Shaping a nanobody against an anti-sigma factor antagonist

A serine stands out on one helix of this target, offering a polar hydroxyl beside a patch of mostly hydrophobic side chains. The protein is an anti-sigma factor antagonist from an unclassified member of Candidatus Omnitrophota, and the sequence may represent just one of its domains. Every structure and outcome here comes from a prediction model, and no binding has been measured.

Target sequence: MKIRQSDINGIKVLDVEGDVNMDNSQELRAVLKQLVKDGVKKLLVDLSGSNYIDSSCLATFIEMRKKMNEIDGNIYISSVSGKVKGIFEVSKVDTLFKIFSSKKEALEQI

Starting nanobody: EVQLVESGGGLVQAGGSLRLSCVASGINVGNSLLAWYRQPPGNERDWVATILGEYTLYADSVKGRFTVSRDNAKNTLYLQMNSLEPEDTATYYCWDLDSEIWGQGTLVTVSS

Predicted complex (target, then binder):
Amino acid sequence: MKIRQSDINGIKVLDVEGDVNMDNSQELRAVLKQLVKDGVKKLLVDLSGSNYIDSSCLATFIEMRKKMNEIDGNIYISSVSGKVKGIFEVSKVDTLFKIFSSKKEALEQI
Amino acid sequence: EVQLVESGGGLVQAGGSLRLSCVASGINVGNSLLAWYRQPPGNERDWVATILGEYTLYADSVKGRFTVSRDNAKNTLYLQMNSLEPEDTATYYCWDLDSEIWGQGTLVTVSS
Repeated sequence: MKIRQSDINGIKVLDVEGDVNMDNSQELRAVLKQLVKDGVKKLLVDLSGSNYIDSSCLATFIEMRKKMNEIDGNIYISSVSGKVKGIFEVSKVDTLFKIFSSKKEALEQI
Repeated sequence: EVQLVESGGGLVQAGGSLRLSCVASGINVGNSLLAWYRQPPGNERDWVATILGEYTLYADSVKGRFTVSRDNAKNTLYLQMNSLEPEDTATYYCWDLDSEIWGQGTLVTVSS
């Protein structure tokens, strides 16, 4: 798994490449926790480079949603497709997040 | 190998309560995304509730009546069903996201 960070129009963007599972979700969790410590209030996680996530990834997103809300920030998700989209939908975790079809759409609306 | 075994189903009068159990092996219920589904006779499986960590979600049809919980020491998922209605009659299944394994189900019949 590779994570790339950028700042676009006041939005912190994380581009996640590769699958996110129990073996590597701690790396993603560490990055997200640091962003909360840094006071990031608008966070977009783009999953276009990811073909699979598991419950450890979903748990990380839910934890970060709670932490972002505590600092009056928001975490957004973009570009879920294929199996990743199915995982969000069958778990019903998709009901907790604003999910955009693409990074571009997300950046236009945040 | 992941296995999920439901129990606690039975016949109950409308307005009554039941507590279902799902005993897991091969996963840790404390770290898993687990769900309850139900299949009414002659119908498709419908989602009932999801639990992941301290987070819980419920279908609108069961909110306020059903509570999902777990006991990590027993590696067991529970569904407490109160104020049961005849429409709650179904085979209830537990499901694990990561393994995609279903239990064999436990039948709940609610009589009017």

Residues are numbered sequentially along each chain, without an antibody numbering scheme. The serine is the target's S55, followed along its helix by L58, A59 and I62. A second stretch of the site runs from K83 through I87, V90, S91 and the loop residue K92 to L96. Each candidate mutates the nanobody and is compared with the template, the best design up to that point.

What happens with Y55T? The binder's Y55, in CDR2, lies against the target's I62 and L96.

Prediction: the candidate outperforms the starting design in silico by a wide margin and becomes the template. T55 keeps the contact with I62, while the binder's L57 now reaches L96. A compact, branched side chain probably covers I62 well enough and leaves room for the neighboring leucine to settle in.

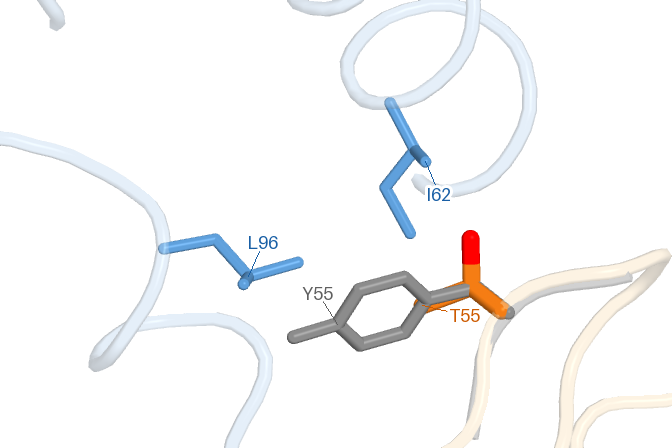
Y55T beside the target's I62 and L96, with the old side chain in gray, the new one in orange and target residues in blue. Dashes in these pictures mark polar contacts in a single prediction; some don't hold up in repeat predictions, and the text doesn't count them.

How does L57K fare? In the template, this CDR2 leucine rests on the target's K92 and L96.

Prediction: it is expected to be a much weaker binder, so L57 stays. The model finds no reliable way to dock this candidate, leaving no contacts to interpret. Plausibly, lysine gives up hydrophobic packing while bringing a positive charge close to the target's K92.

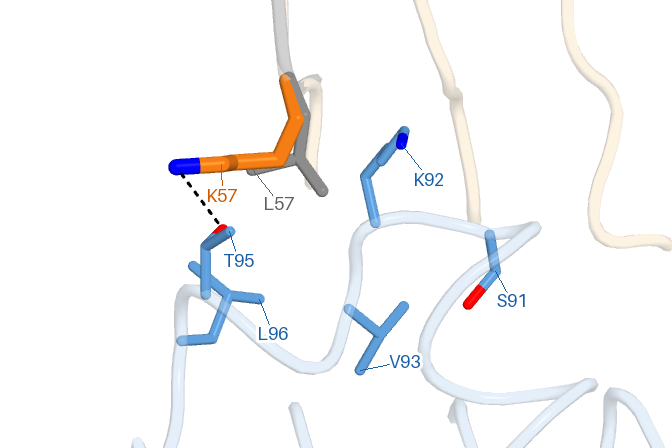
L57K with the target's S91, K92, V93, T95 and L96.

What about L33Y, in CDR1? The binder's leucine sits against the target's S91.

Prediction: this candidate falls far below the template in silico and is dropped. Its position on the target is too uncertain to read. One possible explanation is that the space suits the shape of leucine and cannot take a long, rigid ring.

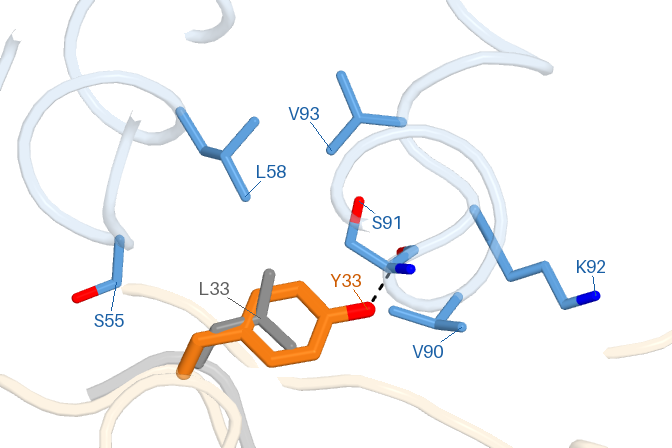
L33Y among the target's S55, L58, V90, S91, K92 and V93.

Next door in CDR1, what does S32D do? The binder's S32 only grazes the target's S55.

Prediction: it outperforms the template in silico, and D32 is carried forward with T55. The aspartate itself still makes little contact, but the backbone of the binder's L33 gains a hydrogen bond to the target's S55, while the binder's L97 stops packing on that serine. The benefit may be indirect, through a small shift in how CDR1 meets the helix.

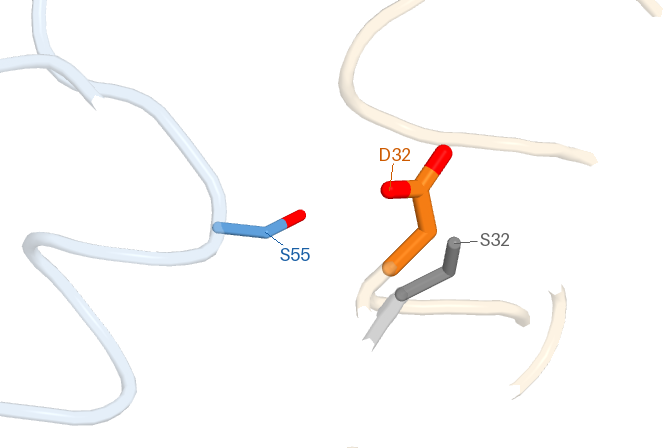
S32D near the target's S55.

Back in CDR2, how does T55N compare? The binder's threonine touches the target's I62.

Prediction: the candidate is expected to be a weaker binder, and threonine is kept. N55 still lies against I62, so the contacts alone do not explain the difference. A polar amide may be a poorer partner for isoleucine than the methyl group of threonine.

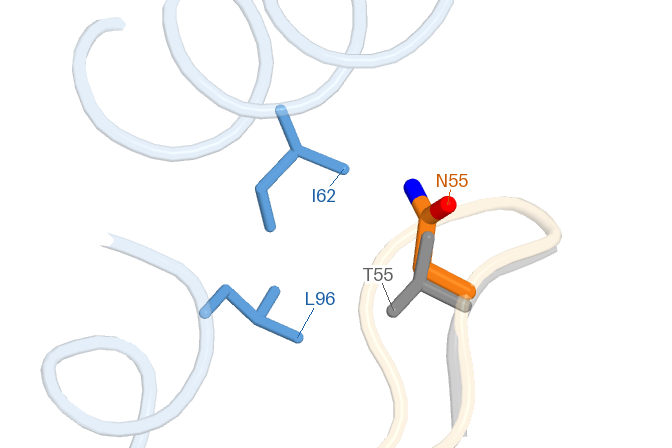
T55N beside the target's I62 and L96.

What follows from L33V? The binder's L33 now both packs on the target's S91 and hydrogen bonds to its S55 through the backbone.

Prediction: the candidate underperforms heavily in silico, so leucine remains. V33 keeps the backbone bond but trades S91 for packing on the target's S55 and L58, and the binder's L52 picks up I62. New contacts do not guarantee a better design. Taken with tyrosine, valine suggests that this position needs the particular reach and shape of leucine.

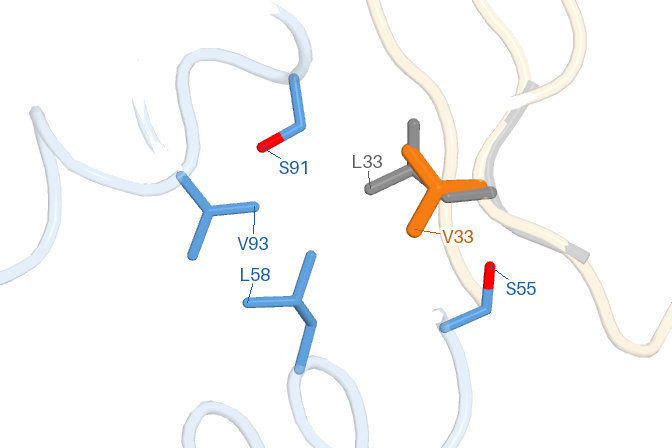
L33V with the target's S55, L58, S91 and V93.

Turning to CDR3, what is the effect of D98S? The binder's D98 packs on the target's S55 and hydrogen bonds to both its hydroxyl and its backbone, while sitting near the like charge of the target's D54.

Prediction: a far weaker binder is expected, and D98 is retained. S98 makes no lasting contact with the target. The binder's D32 now hydrogen bonds to S55 and L97 packs on it again, but these do not compensate. The bonds made by D98 seem to be worth more than any relief from charge repulsion.

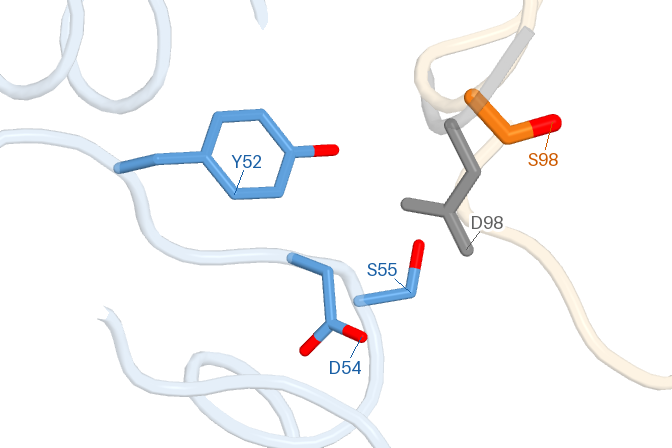
D98S facing the target's Y52, D54 and S55.

How does N31L turn out? This CDR1 asparagine of the binder has only a glancing contact with the target's S55.

Prediction: it outperforms the template in silico, so L31 joins D32 and T55 in the new template. The leucine is just as marginal a partner for that serine, and no other contact changes. The contacts offer no explanation for this gain.

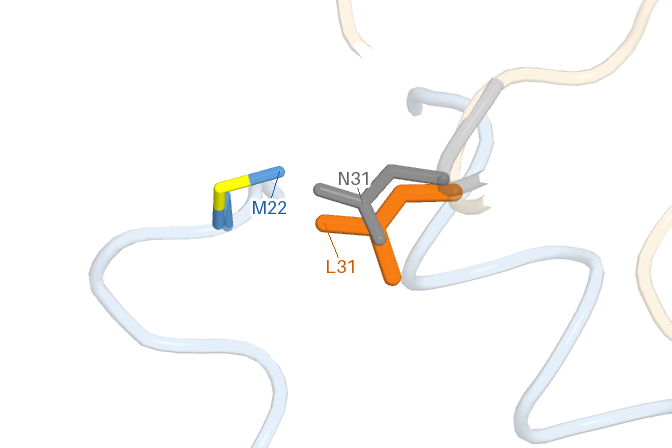
N31L shown with the target's M22.

What does T55F bring? The binder's T55 still has the target's I62 as its packing partner.

Prediction: the candidate underperforms in silico and is set aside. F55 reaches both I62 and L96, as the original tyrosine did. Both aromatic residues trail threonine, which suggests that a ring fits this spot less comfortably even though it touches more of the target.

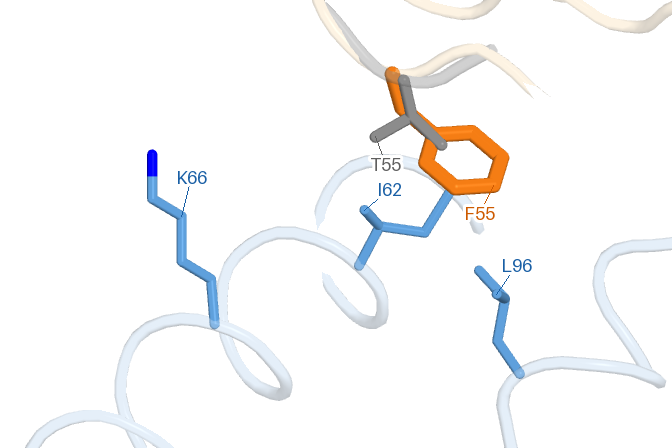
T55F with the target's I62, K66 and L96.

With L31 and D32 in place, how does L57K fare? The binder's L57 continues to lie across the target's K92 and L96.

Prediction: it is again expected to be a much weaker binder, and the template is unchanged. This time the lysine has a definite position, hydrogen bonding to the target's T95 but losing the packing on K92 and L96. That polar contact appears to be a poor exchange for leucine's nonpolar fit.

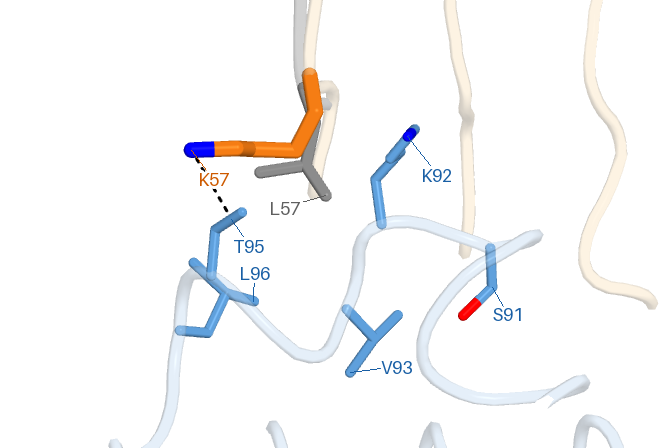
L57K on the updated template, with the target's K92, T95 and L96.

What comes of L97F? This CDR3 leucine of the binder packs against the target's I87.

Prediction: in silico it underperforms the template by a large margin, so L97 stays. F97 holds on to I87 and also meets the target's D54 and L58. The ring may crowd the space or sit awkwardly against the charged D54, although the contacts do not settle the cause.

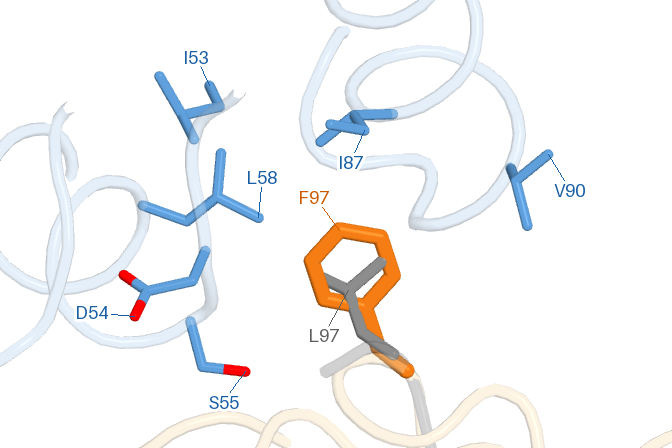
L97F among the target's D54, S55, L58, I87 and V90.

And D98G? The binder's aspartate remains hydrogen bonded to the target's S55, with the target's D54 close by.

Prediction: the candidate is expected to bind far more weakly and is not kept. G98 has no stable contact, and the binder's D32 and L97 engage S55 as they did with D98S. Both results point to a need for a side chain long enough to reach the target's serine and accept its hydrogen bonds.

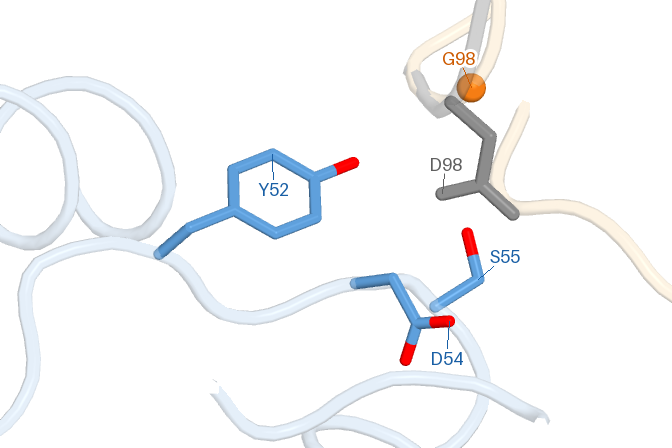
D98G facing the target's Y52, D54 and S55.

How does T50S compare? The binder's T50, in CDR2, hydrogen bonds to the backbone of the target's S91.

Prediction: it underperforms in silico, and T50 is preserved. S50 makes the same hydrogen bond, so the contacts do not account for the drop. Threonine's extra methyl group may help hold the hydroxyl in position or fill a little space.

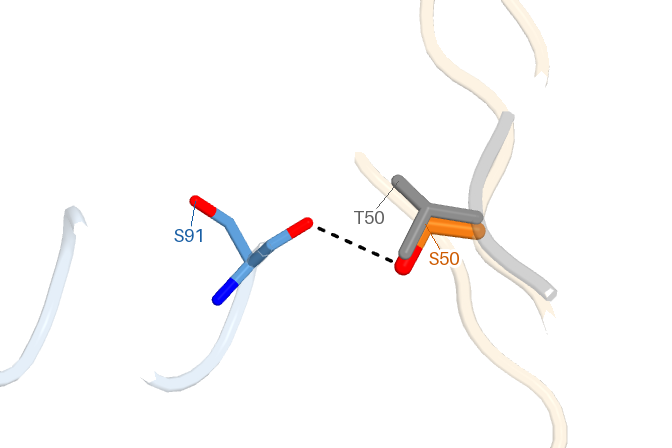
T50S beside the target's S91.

What happens with D98N? The binder's D98 packs on the target's S55, bonds to its side chain and backbone, and lies near the negative D54.

Prediction: a weaker binder is expected, though the loss is smaller than with serine or glycine, and aspartate stays. N98 keeps the hydrogen bonds to S55 and removes the like-charge pairing, but no longer packs on the serine. The binder's Y37 gains packing on the target's V90, and L97 on D54. Keeping the bonds probably limits the damage, while a charged carboxylate may accept them better than a neutral amide.

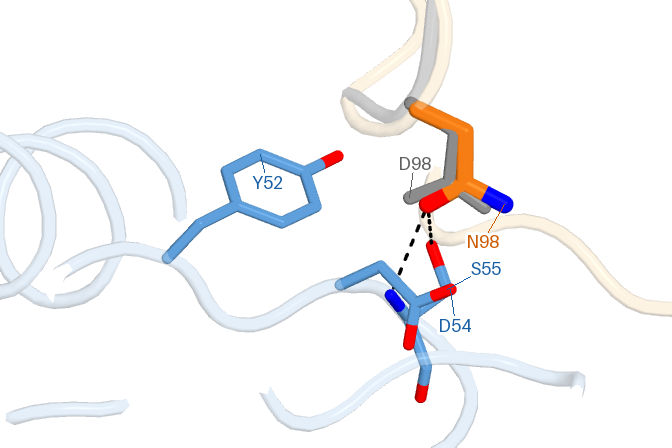
D98N facing the target's Y52, D54 and S55.

What is the result of T55S? The binder's threonine leans on the target's I62.

Prediction: this candidate underperforms sharply in silico, leaving threonine in place. The new serine hardly reaches I62. Since the two residues differ only by a methyl group, that group probably supplies the useful packing. Across the variants, the binder's position 55 seems to favor some nonpolar surface in a compact shape.

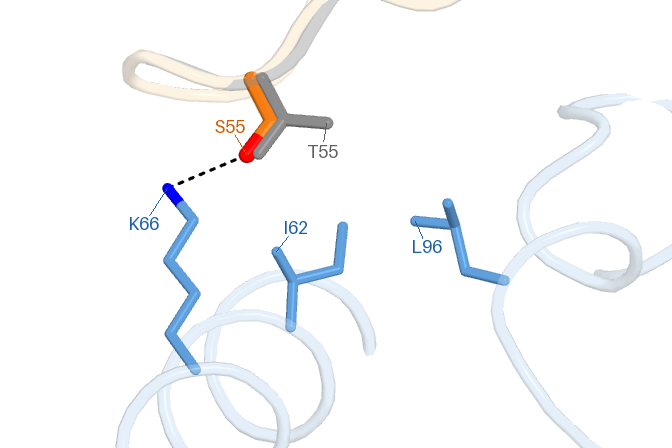
T55S with the target's I62, K66 and L96.

How does L52F do? The binder's L52, in CDR2, sits on the target's L58 and A59.

Prediction: it is expected to be a far weaker binder, and L52 is kept. No dependable arrangement of the complex emerges. A leucine lying this close to the helix may leave too little room for a phenyl ring, but there is no trustworthy structure to confirm that.

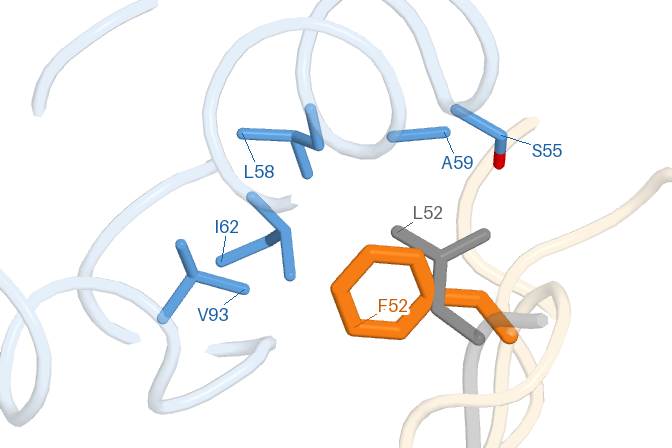
L52F among the target's S55, L58, A59, I62 and V93.

The best design overall carries N31L+S32D+Y55T. It far outperforms the starting nanobody in silico, and its interface is predicted with confidence.

Final nanobody: EVQLVESGGGLVQAGGSLRLSCVASGINVGLDLLAWYRQPPGNERDWVATILGETTLYADSVKGRFTVSRDNAKNTLYLQMNSLEPEDTATYYCWDLDSEIWGQGTLVTVSS

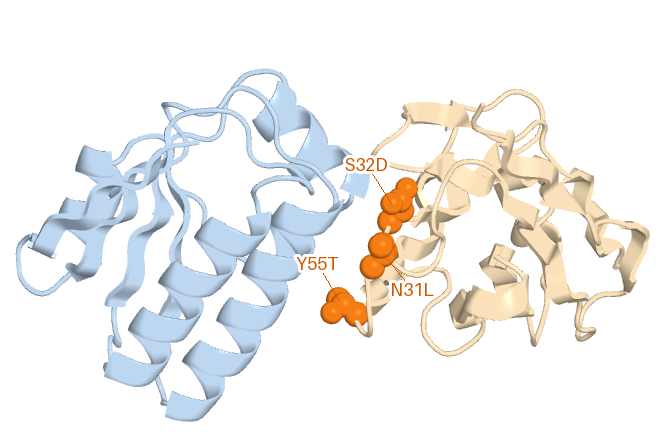
The final complex, with the target in pale blue, the binder in pale orange and the side chains that differ from the start as orange spheres.

What, then, does this target want from a binder? At the target's S55, the predictions favor an aspartate at binder position 98, despite the nearby D54, together with a hydrogen bond from the backbone of binder residue 33. Around this polar anchor they favor leucines: the binder's L33 on the target's S91, L52 on L58 and A59, L57 on K92 and L96, and L97 on I87. Threonine is preferred at binder position 55, against I62, and at 50, where it bonds to the backbone of S91. The binder's L31 and D32 help in the model with little direct contact.

The rest of the modelled interface is not tested by mutation: the binder's Y37 bonds to the backbone of the target's V90, W95 packs on V90, W47 packs on K92, and E100 forms a salt bridge with K83. Among the changes tried, the predictions argue against aromatic rings at binder positions 33, 52, 55 and 97, lysine at 57, asparagine at 55 or 98, and shrinking the favored side chains at 33, 50, 55 or 98.